# Nanobody mutations at the surface of an antibiotic biosynthesis monooxygenase

The target is an antibiotic biosynthesis monooxygenase from Chloroflexota.

Target sequence: MFVVCNRVSIHPDHAPQFEAMFMSRAHKVDQMPGFVSFQLLKPMKASDGYVVMVTWESKEHYHAWLKSESFHQGHSRTGSLPEGTMTSPQTIELYELLEHTRAEVS

Starting nanobody, numbered sequentially along the chain: QVQLQESGGGLVQAGGSLRLSCAVSGSTFLILFMDWYRQAPGKQRELVASLSVIGFTDYADSVKGRFTITRDNAKNTVYLQMNSLKPEDTAVYYCHAAVLGPGFFFGGVDYWGQGTQVTVSS

In silico complex, binder last:
């Protein structure tokens, strides 16, 4: 499995608007072939950033999503966030998932 | 603001080679993919080559095996190496980038260069 982390530093005054935007966006990517999971991580320390984490079955599925109409539609809409929402450059991190142990479902 | 500047176009004889460059400058951003498009007179703009952030490449069938897209991250520049050029490759070539700019996270902004002319004589 392939994990993509987008790390973003969000100004505290804009955090509620940023978080609300995420609640409206998740279902588009979750319908793509090879989607496994979406997680939004809120930092516990102000010095840490938010993490948008999407897990894919493979890097080929991630690539197909980058080229999809669904991504480009979301791409154009995210350009409406207030100026100053991000306090530093965002980063993208790409991982191969080597181990994923889950609690048993009883 | 992201800016794209193409260079390396010109006049070349059929069978020759050219290398196009697209220098990317501007604010802090993440480039998700970069493309080369071309437009011949009286035709629609068409995708020629694409390079994604994960290193995947795609090519139009008409250029496969002749054209190669590469990126130099240190110079923040993308290249299109064009070999075995044909008169039908004559067009204005445009650099395109899709980037995550400030204030974005799932998408961002599409940027286009001004274009560079490639003319292949028979």
């Amino acid at each position: 499995m392939f994990v993509v982390c987008n790390r973003v530093s969000i100004h505290p005054d804009h955090a509620p608007q940023f978080e609300a935007m995420f609640m409206s966006r998740a279902h588009k990517v979750d319908q793509m072939p090879g989607f496994v999971s979406f997680q939004l991580l809120k930092p516990m320390k102000a010095s840490d950033g938010y993490v948008v984490m999407v897990t894919w079955e493979s890097k080929e599925h991630y690539h197909a999503w980058l080229k999809s109409e669904s991504f480009h539609q979301g791409h154009s809409r995210t350009g409406s966030l207030p100026e100053g929402t991000m306090t530093s450059p965002q980063t993208i991190e790409l991982y191969e998932l080597l181990e994923h142990t889950r609690a048993e479902v009883s | 603001q992201v800016q794209l500047q193409e260079s390396g176009g010109g006049l070349v004889q059929a069978g020759g080679s050219l290398r196009l460059s697209c220098a990317v400058s501007g604010s802090t951003f993440l480039i998700l993919f970069m493309d080369w498009y071309r437009q011949a007179p009286g035709k629609q703009r068409e995708l020629v080559a694409s390079l994604s952030v994960i290193g995947f490449t795609d090519y139009a069938d008409s250029v496969k095996g002749r054209f190669t897209i590469t990126r130099d991250n240190a110079k923040n520049t993308v290249y299109l190496q064009m070999n075995s050029l044909k008169p039908e490759d004559t067009a204005v070539y445009y650099c395109h980038a899709a980037v995550l700019g400030p204030g974005f996270f799932f998408g961002g902004v599409d940027y286009w260069g001004q274009g560079t002319q490639v003319t292949v004589s028979s």

All structures and mutational effects described here are computational predictions, not measurements.

## Round 1: Asp33 and Lys52

Aspartate in place of nanobody Phe33, with lysine in place of Ser52, is expected to reduce affinity relative to the starting design, the first parent. In that parent, Phe33 (CDR1) lies against target Lys67 and His72, and Ser52 (CDR2) hydrogen-bonds to target His63. The variant has no reliable binding pose, and either new charge could be responsible.

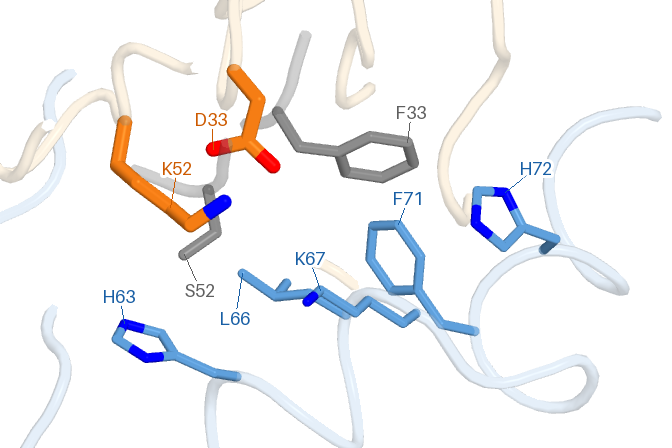
Asp33 and Lys52 near target His63, Lys67 and His72, with old side chains gray, new ones orange and target residues blue. In every panel, a dashed line is a polar contact in that particular model; the description keeps to bonds found in a majority of the models.

## Round 2: Val54

Valine in place of Ile54 in CDR2 is expected to enhance affinity, and the variant becomes the parent. Isoleucine touches target Lys59, Tyr62, His63 and Leu94, whereas valine sits against Phe2 and Tyr62. Nanobody Leu32 and Val53 now reach target Leu66 and Leu94, respectively, although CDR3 loses some contacts. The shorter side chain may let neighboring hydrophobic residues settle closer.

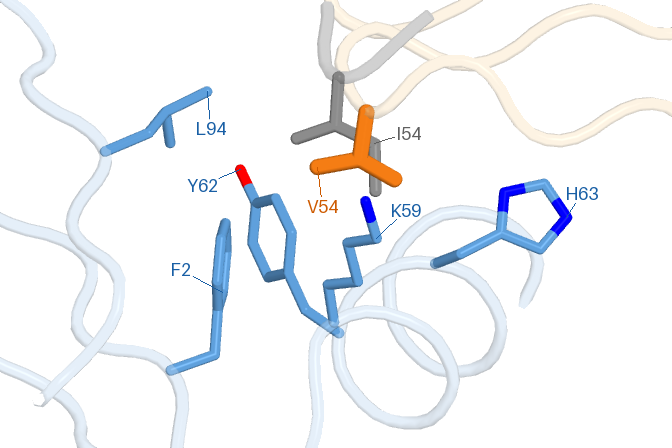
Val54 with target Phe2, Tyr62, His63 and Leu94.

## Round 3: Asn110

With asparagine in place of Asp110 in CDR3, expected affinity falls, and the parent stays. Both residues hydrogen-bond to target His72. Elsewhere, nanobody Phe104 leaves target Arg77 while Phe105 gains Met21. The lost negative charge may matter, but the contacts offer no clear explanation.

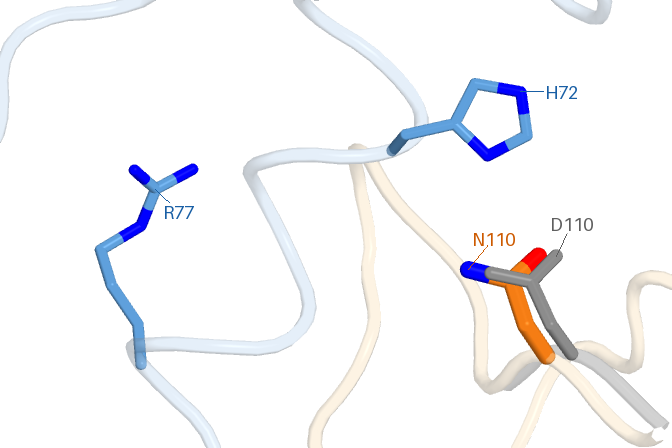
Asn110 with target His72 and Arg77.

## Round 4: Leu33, Tyr35, Pro103 and Gly106

Leucine in place of Phe33, tyrosine in place of Asp35, proline in place of Gly103 and glycine in place of Phe106 together leave expected affinity about the same, and none is kept. Position 35 loses its salt bridge to target Lys67, position 33 loses Phe71, and position 106 gives up extensive hydrophobic packing. However, nanobody Asp58 pairs with Lys67, and Pro103 meets target Phe18 and Leu81. Gains and losses may cancel.

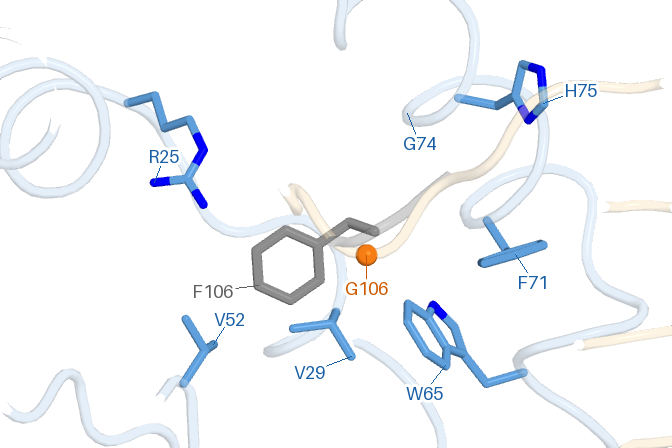
Gly106 with target Val29, Val52, Trp65 and Phe71.

## Round 5: Leu106

Leucine in place of Phe106 in CDR3 is expected to make little difference to affinity, so the parent stands. Phenylalanine contacts target Phe22, Val29, Phe38, Val52, Val54 and Trp65; leucine retains only Phe38 and Trp65. A new backbone hydrogen bond between nanobody Gly108 and target Phe71 may compensate. The aromatic ring appears dispensable.

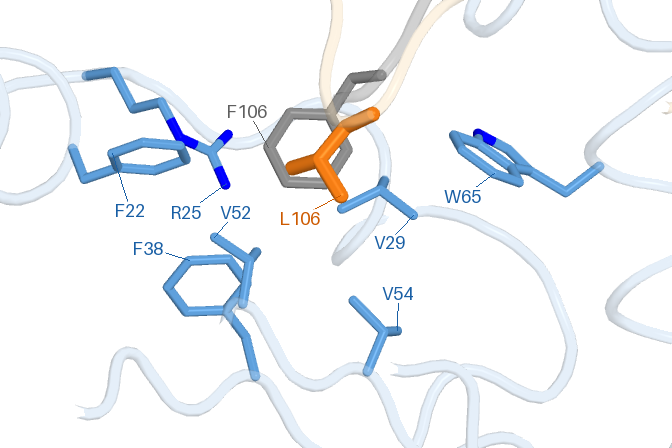
Leu106 with target Phe22, Phe38 and Trp65.

## Round 6: Met104

Expected affinity is essentially unchanged by methionine in place of Phe104 in CDR3, and the mutation is not carried forward. Packing against target Arg77 disappears, but the backbone hydrogen bond to Gln90 persists. In this pose, the main chain may matter more than the ring.

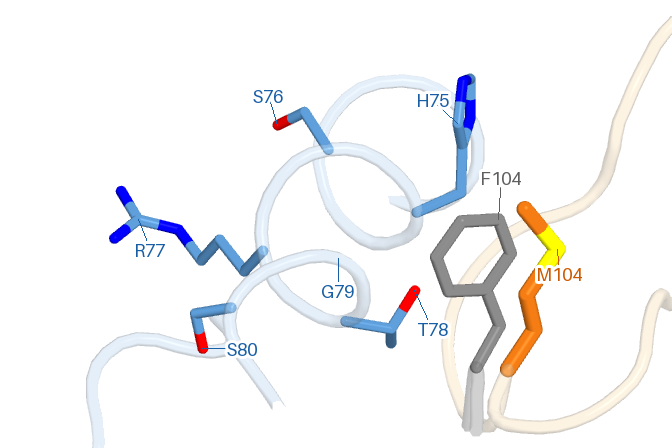
Met104 beside the target stretch from His75 to Ser80.

## Round 7: Asn52

Asparagine in place of Ser52 in CDR2 is expected to reduce affinity, and serine stays. The parent's serine both touches and hydrogen-bonds to target His63, whereas the variant cannot be placed with confidence. Asparagine can also form hydrogen bonds, so its larger size may be the difficulty, consistent with the lysine in round 1.

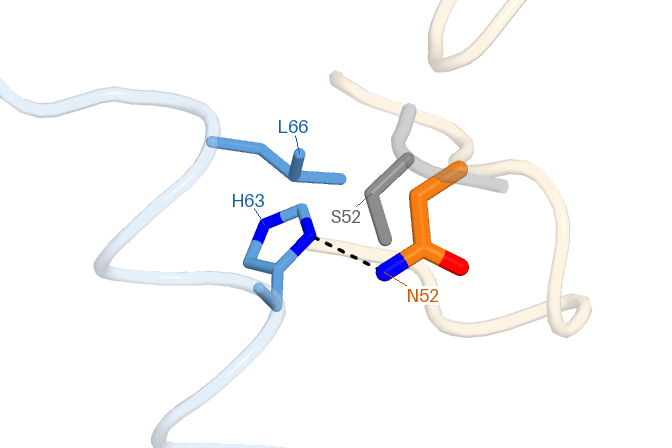
Asn52 with target His63 and Leu66.

## Round 8: Lys106

Lysine in place of Phe106 lowers expected affinity and is discarded. No dependable pose emerges. The parent's CDR3 directs this side chain toward target Phe22, Phe38 and Trp65, and that hydrophobic setting probably tolerates a smaller neutral residue better than a buried charge.

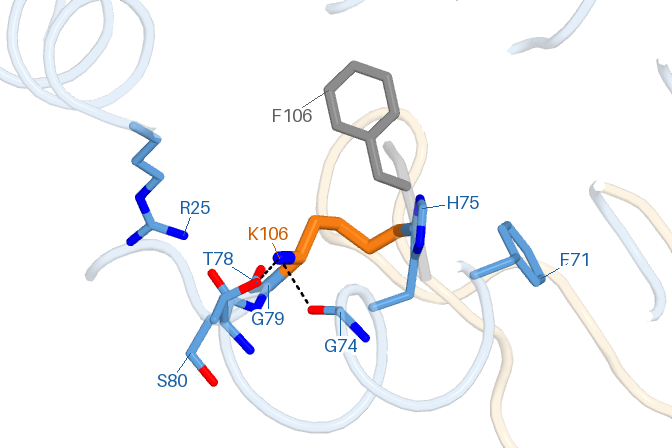
Lys106 with target Arg25, Phe71, His75 and Thr78.

## Round 9: Tyr32 and His106

Tyrosine in place of Leu32, combined with histidine in place of Phe106, is expected to reduce affinity, leaving the parent unchanged. The pose shifts: Tyr32 keeps target Phe71 but loses Leu66, and His106 moves from the hydrophobic cluster to target Met21, Thr78 and Ser80. Nanobody Asp35 and Ser50 release target Lys67, although Asp58 picks it up. Both mutations add polarity at nonpolar contacts, and their effects cannot be separated.

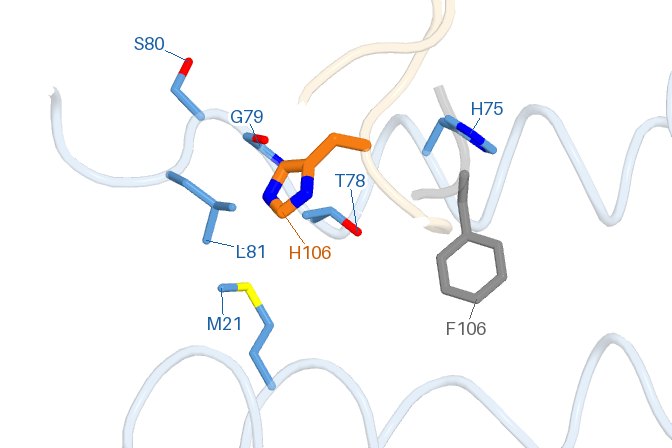
His106 with target Met21, Thr78 and Ser80, the old binder laid onto the new pose.

## Round 10: Leu102

A drop in affinity is expected from leucine in place of Pro102 in CDR3, so proline is retained. Proline only grazes target Met86 and Gln90, while leucine packs against Phe18 and Met86. However, the pose shifts, and nanobody Phe104 loses its contacts with target Arg77 and Gln90. Proline's restricted backbone may help position its neighbors.

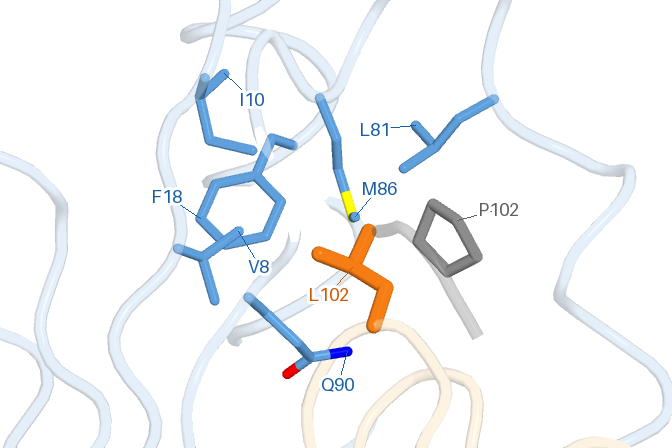
Leu102 with target Phe18, Met86 and Gln90, the old binder laid onto the new pose.

## Round 11: Phe107

Phenylalanine in place of Gly107 in CDR3 is expected to be roughly neutral for affinity and is not adopted. Glycine just brushes target Phe71, whereas the ring rests on Arg77. Nanobody Phe105 and Gly108 also gain contacts. This pose evidently has room for the added bulk but draws little benefit from it.

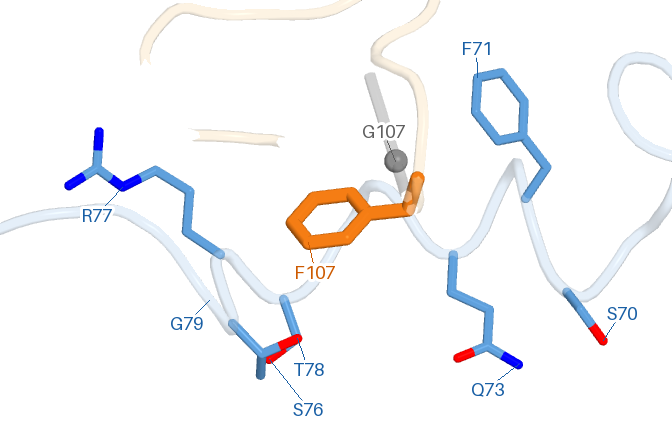
Phe107 with target Phe71, Ser76 and Arg77.

## Round 12: Thr32, Lys52, Lys104 and Ile107

Threonine in place of Leu32, lysine in place of both Ser52 and Phe104, and isoleucine in place of Gly107 are together expected to reduce affinity sharply. The parent stays. Without a trustworthy pose, the cause is uncertain. Enlarging the residue beside target His63 is one candidate, given rounds 1 and 7; shortening the one against target Leu66 and Phe71 is another.

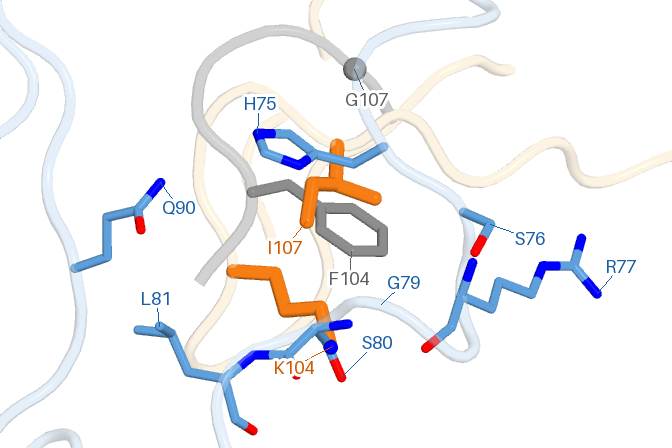
Lys104 and Ile107 with target His75, Arg77 and Gln90, the variant laid onto the earlier design's pose.

## Round 13: Ser30 and Gly105

Serine in place of Leu30 and glycine in place of Phe105 are jointly expected to enhance affinity, giving a new parent. In a shifted pose, Ser30 (CDR1) contacts target Gln90 and Ile92, where leucine only skimmed Gln90. Gly105 (CDR3) trades packing on target Asn6, Val8, Phe18, Phe22 and Val52 for a backbone hydrogen bond with His75. Nanobody Phe29 gains a backbone bond with target Ile92, while Asp35 loses its salt bridge. Reduced bulk may allow closer main-chain pairing, though neither mutation is tested alone.

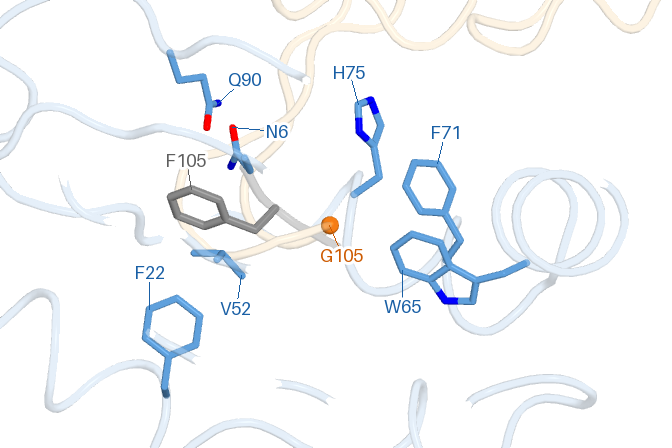
Gly105 with target Asn6, Phe22, Val52 and His75.

## Round 14: Asn29

Expected affinity rises with asparagine in place of Phe29 in CDR1, and this variant becomes the parent. Both residues touch target Thr91 and pair with the Ile92 backbone, so the ring seems unnecessary at this strand. Contacts rearrange elsewhere, with nanobody Phe33 reaching target His63 and Phe104 reaching Val8. The unchanged local contacts do not account for the gain.

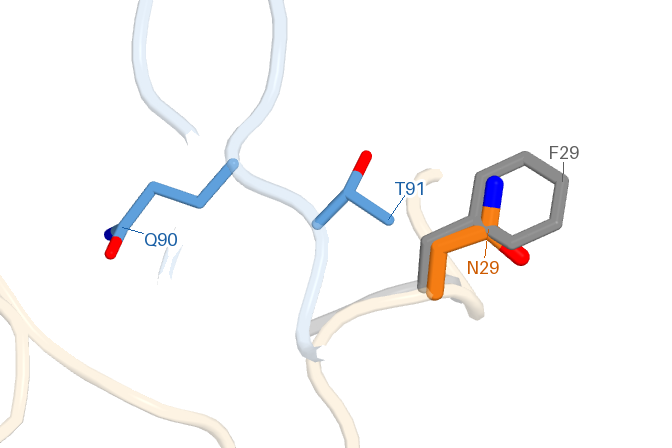
Asn29 with target Gln90 and Thr91.

## Round 15: Gly53

Glycine in place of Val53 in CDR2 is expected to reduce affinity greatly, and valine stays. Packing against target Leu94 nearly vanishes. Nanobody Asn29 and Ser30 also lose contacts along target Gln90 to Ile92, and regained bonds to target Lys67 do not compensate. Valine may brace CDR2 and the adjacent CDR1, which flexible glycine would do poorly.

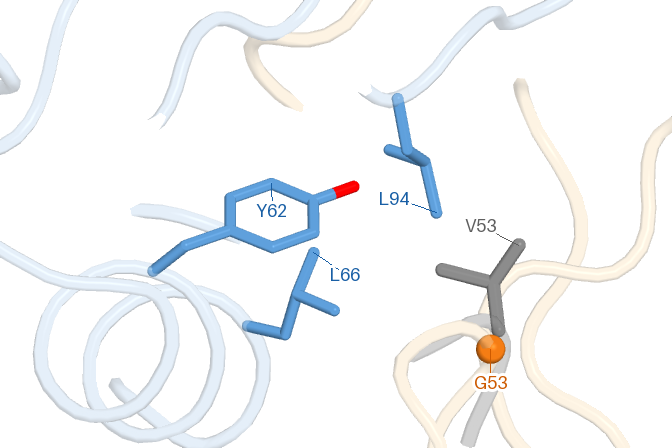
Gly53 with target Tyr62, Leu66 and Leu94.

## Round 16: Leu56 and Tyr104

Leucine in place of Phe56, with tyrosine in place of Phe104, brings no appreciable change in expected affinity, and the parent remains. Leu56 (CDR2) keeps target Glu60 and His63 but loses Lys59. The parent's Phe104 lies among target Val8, Phe18, Phe22, Leu81 and Met86; as the pose shifts, tyrosine turns toward target Val52, Val54 and Trp65. One hydrophobic surface seems to substitute for another.

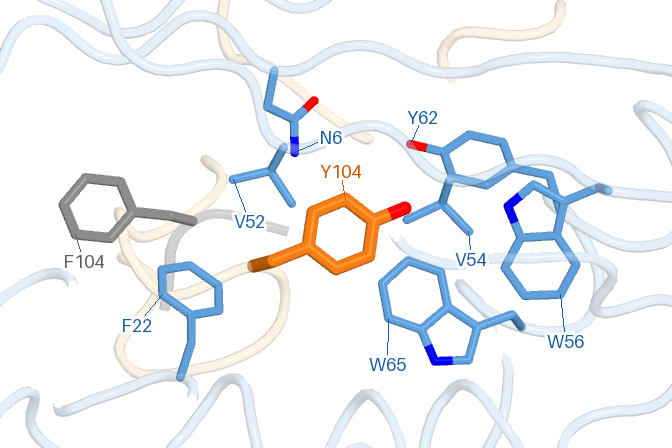
Tyr104 with target Asn6, Phe22, Val52, Val54 and Trp65.

## Round 17: Pro101, Pro103, Thr104 and Arg106

Proline in place of both Gly101 and Gly103, threonine in place of Phe104 and arginine in place of Phe106 are expected to enhance affinity as a set, and all four CDR3 mutations enter the parent. The pose shifts. Pro101 keeps the backbone bond to target Gln90 and adds packing on His75. Pro103 covers target Val8, Phe18, Phe22 and Met86, all previously contacted by nanobody Phe104. Thr104 pairs with the target Leu81 backbone.

Arg106 leaves the hydrophobic cluster, hydrogen-bonds to target Arg77 and Leu81, and lies against Pro82 and Glu83. The prolines may stiffen a conformation in which this position accepts a charge, unlike in round 8, but no mutation can be credited individually.

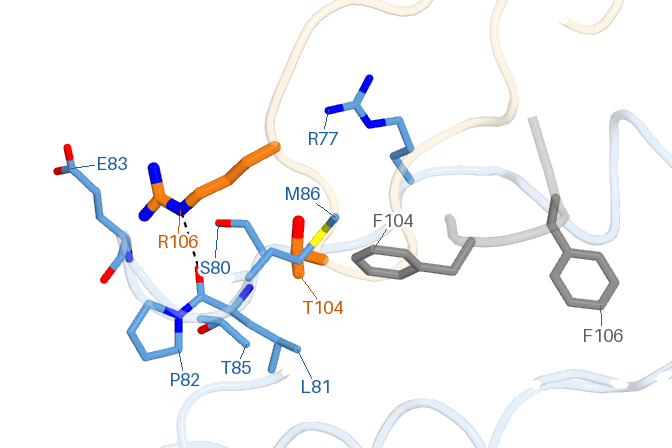
Thr104 and Arg106 with target Arg77, Leu81, Pro82 and Glu83, the old binder laid onto the new pose.

## Round 18: Phe30, Asp56, Asn103 and Asp108

A large loss of affinity is expected from phenylalanine in place of Ser30, aspartate in place of both Phe56 and Gly108, and asparagine in place of Pro103. None is kept, and the variant's pose is unresolved. Asp56 would put negative charge near target Glu60, and Asn103 a polar group against target Phe18 and Phe22; either could contribute. The parent's Ser30 touches target Gln90, while Gly108 has no consistent partner.

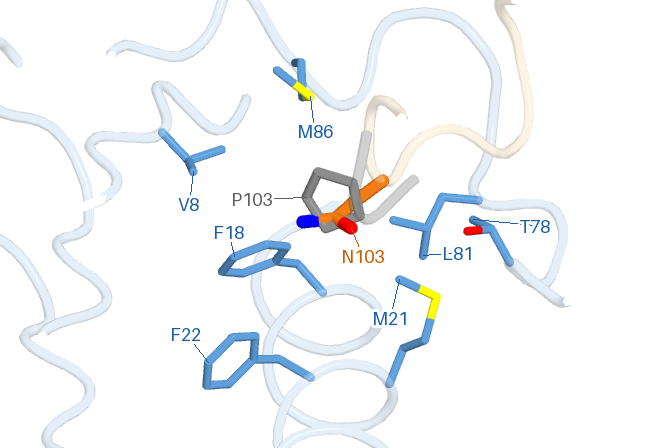
Asn103 with target Val8, Phe18, Phe22 and Met86.

## Round 19: Thr27, Phe30, Tyr100 and Ala107

Threonine in place of Ser27, phenylalanine in place of Ser30, tyrosine in place of Leu100 and alanine in place of Gly107 are expected to reduce affinity substantially, so the parent stands. Thr27 and Phe30 keep their contacts with target Pro89 and Gln90, respectively. Tyr100 loses target Asn6 but hydrogen-bonds to His75, and Ala107 loses glycine's backbone bond to target Arg77. Crowding or an altered CDR3 turn is plausible, but these modest contact changes do not establish the cause.

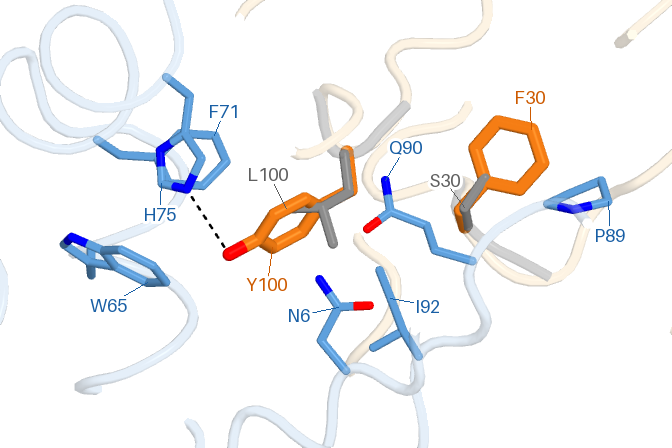
Tyr100 and Phe30 with target Asn6, His75, Gln90 and Ile92.

## Final design and target preferences

The best design is the round 17 variant, carrying Asn29, Ser30, Val54, Pro101, Pro103, Thr104, Gly105 and Arg106. Its interface is confidently modelled, and its expected affinity is far above that of the starting nanobody.

Final sequence: QVQLQESGGGLVQAGGSLRLSCAVSGSTNSILFMDWYRQAPGKQRELVASLSVVGFTDYADSVKGRFTITRDNAKNTVYLQMNSLKPEDTAVYYCHAAVLPPPTGRGGVDYWGQGTQVTVSS

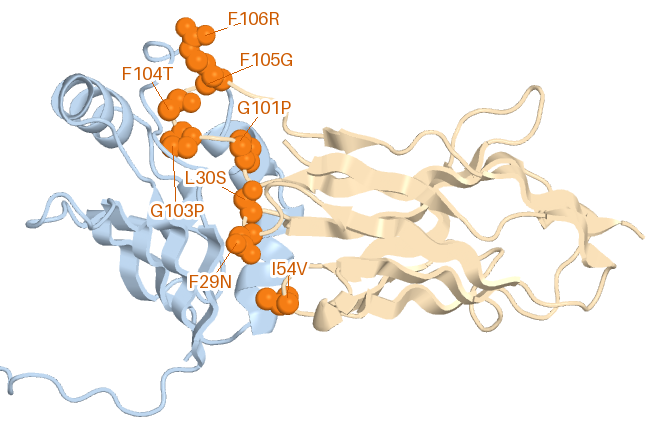
The final complex, with the target pale blue, the binder pale orange and side chains that differ from the start as orange spheres.

Along target Pro89 to Ile92, the predictions favor backbone hydrogen bonds from nanobody Asn29, Leu100 and Pro101, with small Ser27 and Ser30 alongside. Around the helix spanning target Lys59 to Lys67, they favor hydrophobic residues at nanobody positions 32, 33 and 56, compact valines at 53 and 54, and serine at 52 for target His63. Nanobody Asp58 supplies a salt bridge to target Lys67.

In CDR3, the favored arrangement sets Pro103 against target Val8, Phe18, Phe22 and Met86, while Thr104, Gly105, Arg106 and Gly107 hydrogen-bond to the target loop at Arg77 and Leu81. These residues are supported as a combination rather than singly.

The predictions argue against enlarging nanobody Ser52, stripping Val53, replacing Pro102 with leucine, exchanging Asp110 for asparagine, or directing charge into the target's hydrophobic cluster. Overall, they favor compact side chains and backbone pairing over added aromatic bulk.